Client: My target is a bacterial EVE domain-containing protein: MSHWLFKSEPSTWGWKDQMAKGDAGEEWDGVRNYQARNFMRQMQVGDRGFFYHSQKEKAIVGIVEVIAPAHPDSTTDDDRWECVNIKAVCPVKTPVTLAMIKADPRLAEMVLVRSSRLSVQPVEPAEWAVICDMAGVPDL

My starting antibody Fv is: VH: DVKLQESGGGLVQPGGSLKLSCAASGFTFGIRRLSWVRQTPEKRLEWVAYIGIPPSGTYYPDTVKGRFTISRDNAKNTLYLQMNSLKEDTAMYYCARVKREDRKRRSLDVWGAGTTVTVSS VL: DIQMTQSPSSLSASLGGKVTITCKASQDVRSRVAWYQHKPGKGPRLLIHYSSDRQPGIPSRFSGSGSGRDYSFSISNLEPEDIATYYCLQRFAPLTFGGGTKLEIK

The predicted pose of the binder on its target:
């Protein structure tokens, strides 16, 4: 099982929107970055991820699950672009802010810290465990 | 022209089964998300099934879950609704296409003219 | 499930006039509201999506507005072709529709 992080602007597609879709979830469409697309190609059904609110909030607010592997992005005819489907699993008990992450030396190498513009990214197992503990989320 | 055309409606007894078809033309069917929506005799519209783009799944409201199955044949540009154990399911059934836009702006943008299902003893 | 309370259930208005239909959601639906025109023997026609965005080809006399729980749809300069039933739809959560408004032109 691999772990991921998905960034979204909460004013356009926030945790509330993701939760409201229930088990059907939604396509993570509109990604136009080759690196992010390549990460989506590595995802498997059942993989877990953090839902991260970008912009002013800059915090992990929920846990998501991959429910469909990479396939053509339905928002374009350009077959270079692919998306996965994700669903909401649960909110975190405590939002984990970017500031909290930057202050923790165990998370210093996290892609979120090093690549501010990468909207879909991997999370290492040790990083996942640290952040789940900070967030008050049971190991799932 | 973008077109959806339902067929397969009819009169069926309670407990019976019926399979609806929806023929699509004028767009790339295999990359579009689709739904079935029904209109009851009281003129209320109700969503009854959703199918994503493969490998995406299918989803149903509790009122039909376990009894209805949505499926698609992308080679034939056709959407299906298998309806089993029919009971309070009399309605006009529409197939509808999800608008190709980002996830915040999607709606059902093209509908068929509908096919009538009547459940009567 | 999110309930969409649409009013009025029916309307009668004069050619060239203006009508307004409202939908109130049981919770905040974040402007994920669409408006449909439905005529007998045809499928519903998408007019407005995302609260206020007109579908391509829809005349500017059709308009929508609202946010949160409260949404409105208006038709100005009514024409005979506007005789129909109109429905709101929320798509924030699993789809639910308003009860419909039957428009007649006298």
């Amino acid at each position: 099982m691999s772990h991921w992080l998905f960034k979204s602007e909460p004013s356009t597609w926030g945790w509330k929107d993701q939760m409201a879709k229930g088990d059907a979830g939604e396509e993570w469409d509109g990604v136009r970055n080759y690196q992010a697309r390549n990460f989506m190609r590595q995802m498997q059904v059942g993989d877990r991820g953090f839902f991260y609110h970008s912009q002013k909030e800059k915090a992990i607010v929920g846990i998501v699950e991959v429910i469909a592997p990479a396939h053509p992005d339905s928002t374009t005819d350009d077959d270079r672009w692919e998306c996965v489907n994700i669903k909401a699993v649960c909110p975190v008990k405590t939002p984990v802010t970017l500031a909290m992450i930057k202050a923790d030396p165990r998370l210093a190498e996290m892609v979120l810290v090093r690549s501010s513009r990468l909207s879909v990214q991997p999370v290492e197992p040790a990083e996942w465990a640290v952040i789940c503990d900070m967030a008050g989320v049971p190991d799932l | 022209d973008v077109k959806l055309q339902e067929s397969g409606g009819g009169l069926v007894q309670p407990g019976g089964s019926l399979k609806l078809s929806c023929a699509a033309s004028g767009f790339t069917f295999g990359i579009r998300r689709l739904s079935w929506v029904r209109q009851t005799p009281e003129k209320r519209l109700e969503w009854v099934a959703y199918i994503g783009i493969p490998p995406s799944g299918t989803y149903y409201p509790d009122t039909v879950k376990g009894r209805f199955t949505i499926s698609r044949d992308n080679a034939k540009n056709t959407l299906y609704l298998q309806m089993n154990s029919l009971k309070e399911d009399t309605a006009m059934y529409y197939c509808a296409r999800v608008k190709r836009e980002d996830r915040k702006r999607r709606s059902l943008d093209v509908w068929g003219a509908g096919t009538t299902v009547t459940v009567s003893s | 499930d999110i309930q969409m309370t649409q009013s009025p259930s029916s309307l009668s208005a004069s050619l060239g006039g203006k009508v307004t239909i409202t939908c109130k959601a049981s919770q905040d639906v974040r402007s994920r509201v669409a408006w449909y025109q439905h005529k007998p023997g045809k499928g519903p026609r998408l007019l407005i999506h995302y609260s206020s965005d007109r579908q391509p080809g829809i005349p500017s006399r059709f308009s929508g507005s609202g946010s949160g729980r409260d949404y409105s749809f208006s038709i100005s300069n009514l024409e005979p072709e506007d005789i129909a039933t109109y429905y709101c739809l929320q798509r924030f959560a699993p789809l639910t529709f308003g009860g419909g408004t039957k428009l007649e032109i006298k």

What is the site like?

Consultant: It is mostly loops and rich in acids, including Asp17, Glu26, Glu27, Asp29, Asp77 and Asp79, with nonpolar surface at Trp13, Ile67 and Pro72. Binder residues are marked heavy or light, all others are the target's, and numbering is sequential along each chain. Every structure and binding effect here is a computed prediction, not a measurement. Each variant is compared with the parent, the best design so far.

Client: Do heavy Asp102→Tyr, light Arg30→Lys and light Phe92→Leu push affinity up or down?

Consultant: Sharply down, by prediction. In the parent, light Arg30 forms a salt bridge with Asp17, light Phe92 rests against Lys16, Asp17 and Ala20, and heavy Asp102 only grazes the target. The variant has no reliable pose, so the cause is unclear.

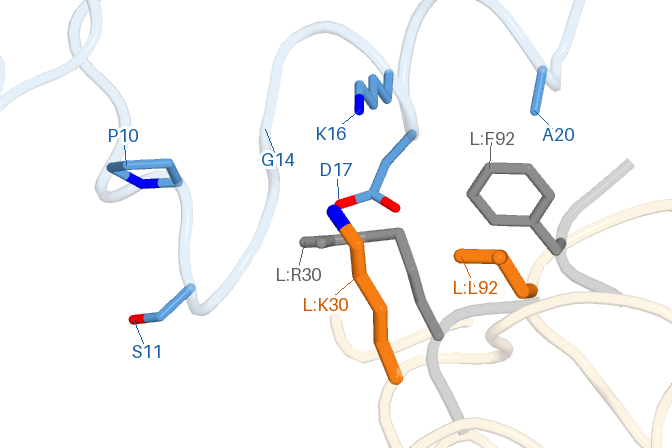
Light Arg30→Lys and Phe92→Leu near Pro10, Asp17 and Ala20, with old side chains gray, new ones orange and target residues blue. Each close-up shows one of several predicted models, with close polar atoms joined by dashes; the discussion ignores those that don't recur across predictions.

Client: Could heavy Ile31→His, heavy Asp102→Gly and light Arg32→Lys boost binding?

Consultant: Yes, predicted binding improves, making this the parent. In CDR-H1, heavy Ile31 hardly reached the target, whereas histidine hydrogen-bonds to Asp79 and the Thr76 backbone. Heavy Gly102 removes a negative charge near Asp29, and light Lys32 keeps the Asp17 salt bridge. The first two plausibly suit an acidic surface, though neither is tested alone.

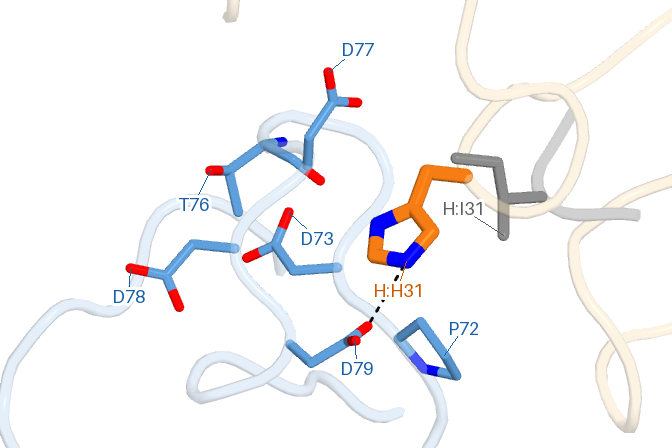
Heavy Ile31→His near Thr76, Asp77 and Asp79.

Client: Would heavy His31→Lys, light Lys32→Asn and light Phe92→Asn leave binding unaffected?

Consultant: No, modelled binding drops. Heavy Lys31 pairs with Asp79, but the pose shifts, neutral light Asn32 loses the Asp17 salt bridge, and light Asn92 gives up the aromatic packing. Weakening both grips around Asp17 may outweigh the new charge pair.

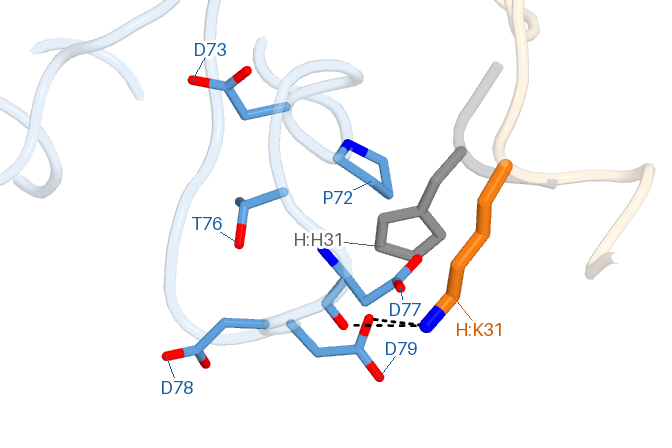
Heavy His31→Lys near Thr76, Asp77 and Asp79.

Client: Is complex formation favoured or disfavoured by heavy Arg105→Asn with light Arg91→Lys?

Consultant: Favoured in the prediction, and both carry forward. Heavy position 105 has no lasting contact either way, and light Lys91 keeps the backbone hydrogen bond to Lys21. Hydrogen bonds appear from heavy Ser56 to Asn85 and heavy Arg103 to Asp29, so the benefit may be indirect.

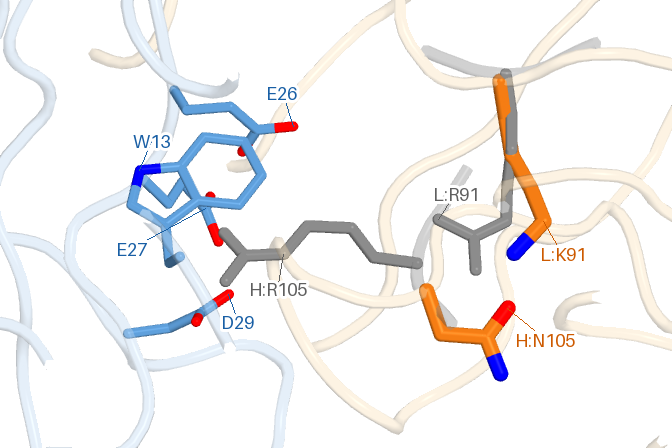
Light Arg91→Lys and heavy Arg105→Asn, shown with Trp13, Glu26, Glu27 and Asp29.

Client: Choose a label for heavy Ile53→Leu, Arg103→Lys and Arg106→Trp: beneficial, detrimental or neutral.

Consultant: Strongly detrimental, as computed, with no dependable pose. In the parent's CDR-H3, heavy Arg103 lies against Trp13 and Trp28 while pairing with Asp29, and heavy Arg106 pairs with Glu26. Lysine lacks arginine's flat, multiply bonding tip, and tryptophan lacks its charge. Disturbing heavy Ile53, against Pro72 and Ser74, could also contribute.

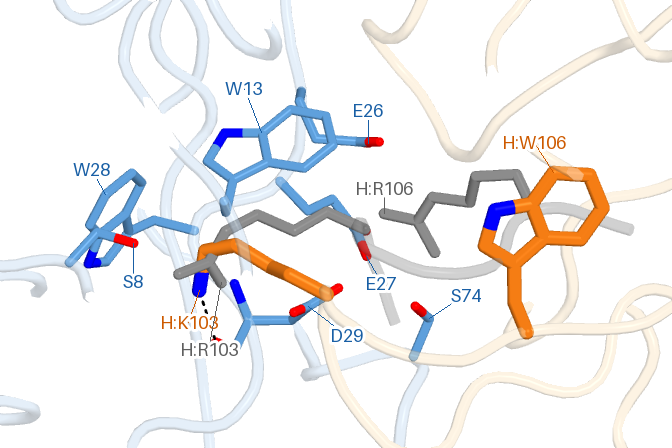
Heavy Arg103→Lys and Arg106→Trp near Trp13, Glu26, Trp28 and Asp29.

Client: Claim: the heavy Pro54→Ala, Gly57→Ile variant binds better than the parent. Agree or disagree?

Consultant: Disagree; it is predicted to bind worse. Heavy Ile57 newly reaches Ile67, Ala68 and Asn85, and heavy Ala54 meets His71, but heavy Pro55 loses Pro69 and His71. Removing a rigid proline may loosen CDR-H2.

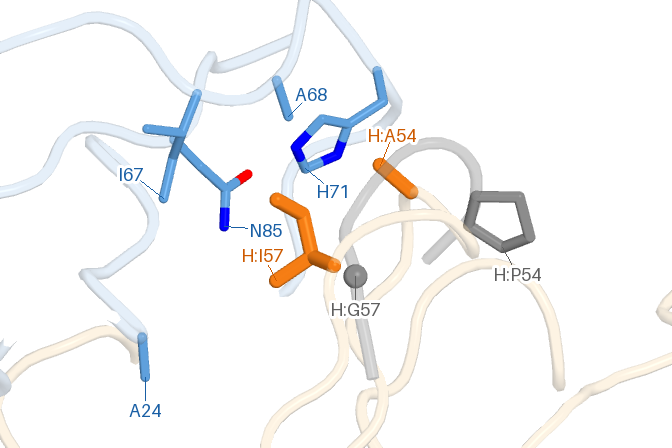
Heavy Gly57→Ile and Pro54→Ala near Ile67, Ala68 and His71.

Client: Which way do heavy Ile53→Val and light Lys91→Thr move affinity?

Consultant: Far down, in the prediction. Heavy Val53 keeps Pro72 and trades Ser74 for His71. Light Thr91 loses the Lys21 hydrogen bond, and heavy Arg103 leaves Trp13. That lost bond used the binder's backbone, so any side-chain effect is probably indirect.

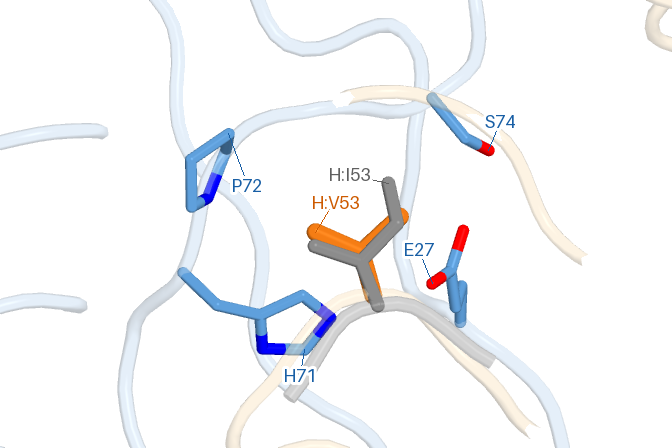
Heavy Ile53→Val near His71, Pro72 and Ser74.

Client: Could heavy Arg33→Lys with Arg106→Gly strengthen binding?

Consultant: No, predicted binding falls steeply, and no trustworthy pose emerges. Both arginines paired with Glu26, and heavy Arg33 also with Glu27. A shorter lysine and a bare glycine probably cannot hold these neighbouring acids.

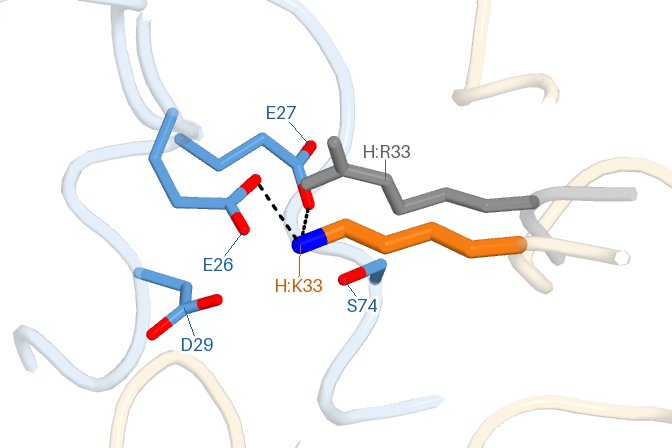
Heavy Arg33→Lys near Glu26, Glu27 and Ser74.

Client: Is binding unchanged by heavy Ser56→Leu, Gly102→Asn and Lys104→Leu?

Consultant: No, a large drop is expected. Leucine cannot reproduce heavy Ser56's side-chain hydrogen bonding at Asn85. Heavy Lys104 lay against Thr12, and heavy Gly102 may leave room that asparagine fills. Without a credible pose, these remain guesses.

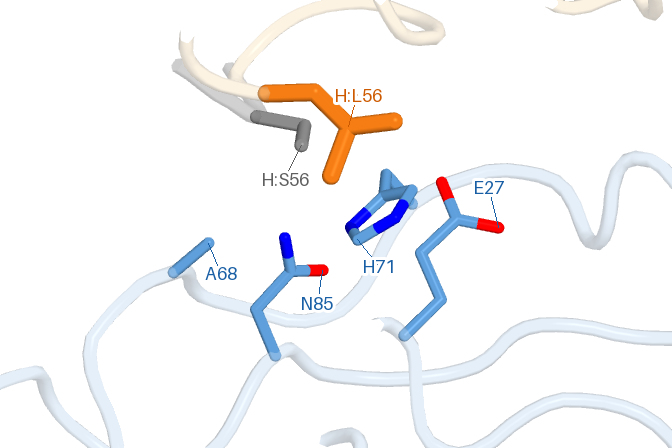
Heavy Ser56→Leu near His71 and Asn85.

Client: Do heavy Arg100→Lys and light Phe92→Leu favour or disfavour the complex?

Consultant: They disfavour it, as modelled. Heavy Lys100 preserves the Asp77 salt bridge and packing against Thr75 and Thr76, although heavy Thr28 loses Asp77. Light Leu92 keeps only Ala20, suggesting that the broad ring covers the Lys16–Ala20 helix better.

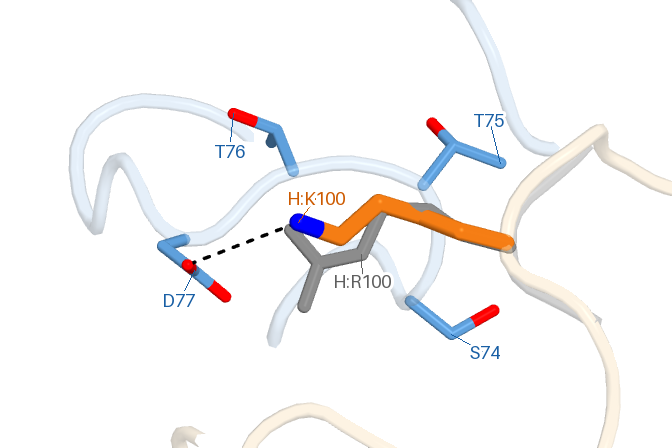
Heavy Arg100→Lys near Thr75, Thr76 and Asp77.

Client: How would you label heavy His31→Lys, Arg33→Tyr and Arg100→Asn?

Consultant: Highly detrimental, by prediction. Heavy Lys31 pairs with Asp79 but loses the Thr76 backbone bond. Heavy Tyr33 and Asn100 offer hydrogen bonds to Glu27 and Ser74 in place of salt bridges to Glu26, Glu27 and Asp77, and the pose moves. Neutral groups seem poor replacements here.

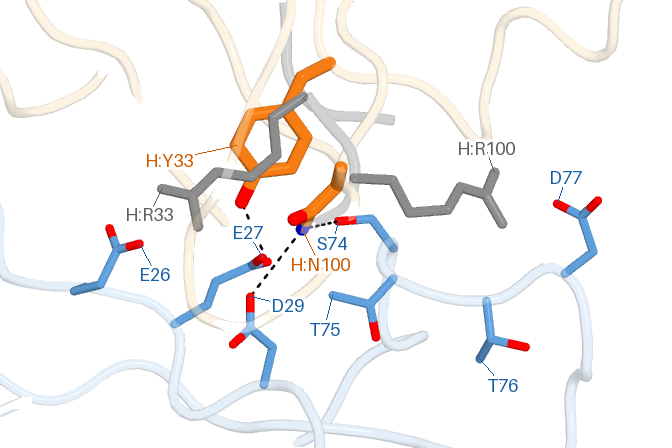
Heavy Arg100→Asn and Arg33→Tyr near Glu26, Glu27, Ser74 and Asp77.

Client: Claim: heavy Pro55→Asn with Arg100→His beats the parent. Agreed?

Consultant: No; computed binding is much worse, with no settled pose. Heavy Pro55 sat against Pro69 and His71, and histidine, short and mostly neutral, probably cannot replace heavy Arg100 at Asp77.

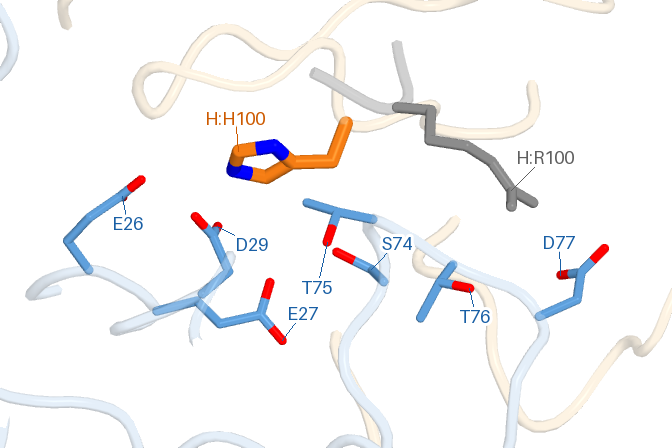
Heavy Arg100→His near Thr75, Thr76 and Asp77.

Client: Does affinity rise or fall with heavy Tyr59→Lys, Gly102→Ala and Arg103→Gln?

Consultant: It falls, the prediction says. Heavy Gln103 merely brushes Thr12 and Trp13, giving up arginine's extensive packing and Asp29 bonds, which is the likeliest cost. Heavy Lys59 also loses tyrosine's hydrogen bond to the Ala24 backbone, while heavy Ala102 makes no lasting contact.

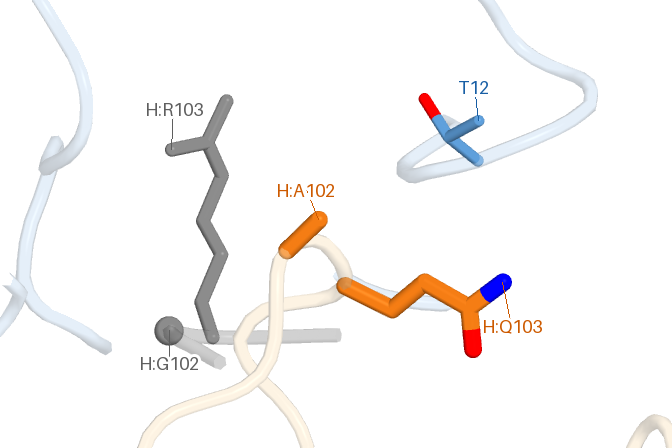
Heavy Arg103→Gln and Gly102→Ala with Thr12, the old binder laid onto the new pose.

Client: Might heavy Ile53→Val, Gly57→Ile and Asn105→Asp boost binding?

Consultant: Yes, modelled binding improves, and this becomes the parent. Heavy Val53 sits against His71 and Pro72, and heavy Ile57 adds nonpolar contact with Ile67 and Ala68. Heavy Asp105 stays off the target. The valine and isoleucine each appeared in a losing variant, which casts suspicion on their partners there, light Lys91→Thr and heavy Pro54→Ala.

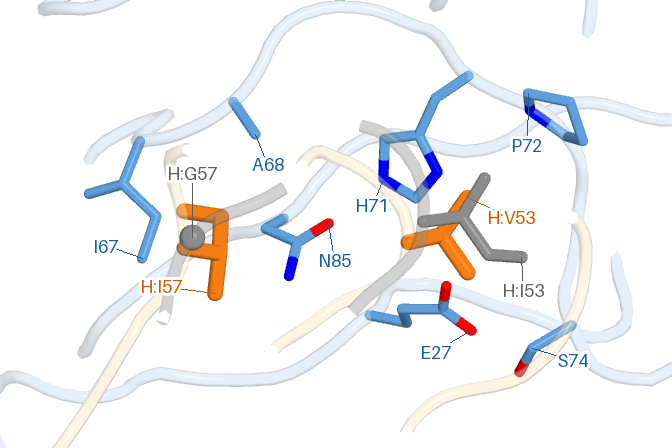
Heavy Ile53→Val and Gly57→Ile near Ile67, Ala68, His71 and Pro72.

Client: Is it true that heavy Thr28→Lys, Arg32→Lys and Pro54→Ala make no difference?

Consultant: No, predicted binding drops greatly. Heavy Lys28 gains an Asp79 salt bridge, heavy Lys32 bonds to the Ser74 backbone, and heavy Ala54 still meets His71. However, heavy Arg100 loses Thr76 and Asp77, so the new contacts may displace a more valuable one.

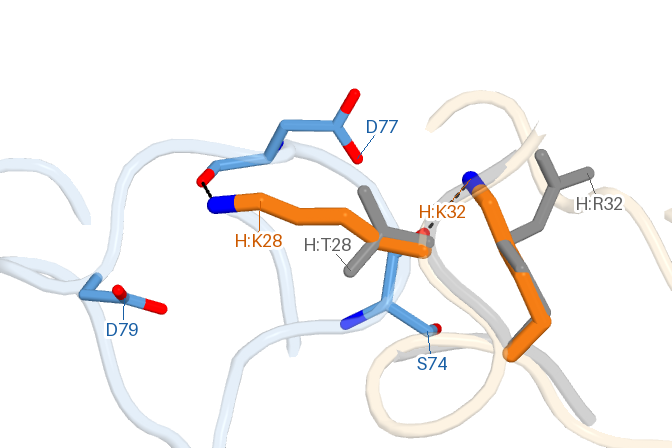
Heavy Thr28→Lys and Arg32→Lys near Ser74, Asp77 and Asp79.

Client: Is the complex favoured or disfavoured by heavy Arg33→Gln, heavy Arg100→Lys and light Arg30→Tyr?

Consultant: Disfavoured, as computed. Heavy Lys100 again keeps its contacts. Heavy Gln33 hydrogen-bonds to Glu27 and Ser74 but loses the Glu26 salt bridge, and light Tyr30 leaves Asp17 for Lys16. Salt bridges gained by heavy Arg103 and Arg106 apparently do not compensate.

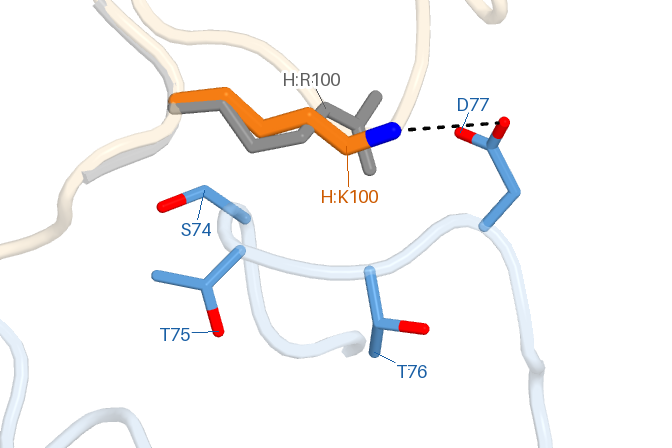
Heavy Arg100→Lys near Ser74, Thr75, Thr76 and Asp77.

Client: Which design is best overall?

Consultant: The current parent, with a confidently modelled interface and predicted binding far better than the start. It carries heavy His31, Val53, Ile57, Gly102 and Asp105, plus light Lys32 and Lys91.

Its sequence is: VH: DVKLQESGGGLVQPGGSLKLSCAASGFTFGHRRLSWVRQTPEKRLEWVAYIGVPPSITYYPDTVKGRFTISRDNAKNTLYLQMNSLKEDTAMYYCARVKREGRKDRSLDVWGAGTTVTVSS VL: DIQMTQSPSSLSASLGGKVTITCKASQDVRSKVAWYQHKPGKGPRLLIHYSSDRQPGIPSRFSGSGSGRDYSFSISNLEPEDIATYYCLQKFAPLTFGGGTKLEIK

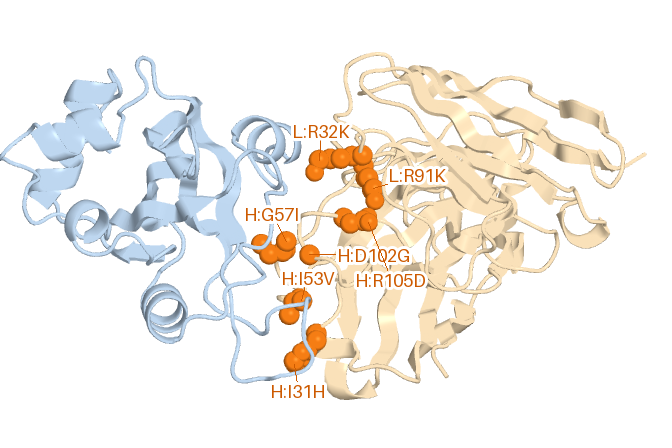
The final complex, target pale blue and binder pale orange, with side chains that differ from the start as orange spheres.

Client: What does this target want from a binder?

Consultant: The predictions favour long, positive side chains facing its acids: heavy Arg33 and Arg106 at Glu26, heavy Arg100 at Asp77, and light Arg30 and Lys32 at Asp17. Heavy Arg103 adds packing against Trp13 and Trp28.

Around these, they favour hydrogen bonders at heavy Thr28 and His31 for Asp77 and Asp79, nonpolar heavy Val53, Pro54 and Ile57 along Ile67–Pro72, a small heavy Gly102, and aromatic light Phe92 on the helix.

They argue against neutralising the salt bridges, shrinking that aromatic ring, replacing the CDR-H2 prolines, or adding lysines simply because an acid is nearby. Since substitutions always came in groups, each single-position preference remains an inference.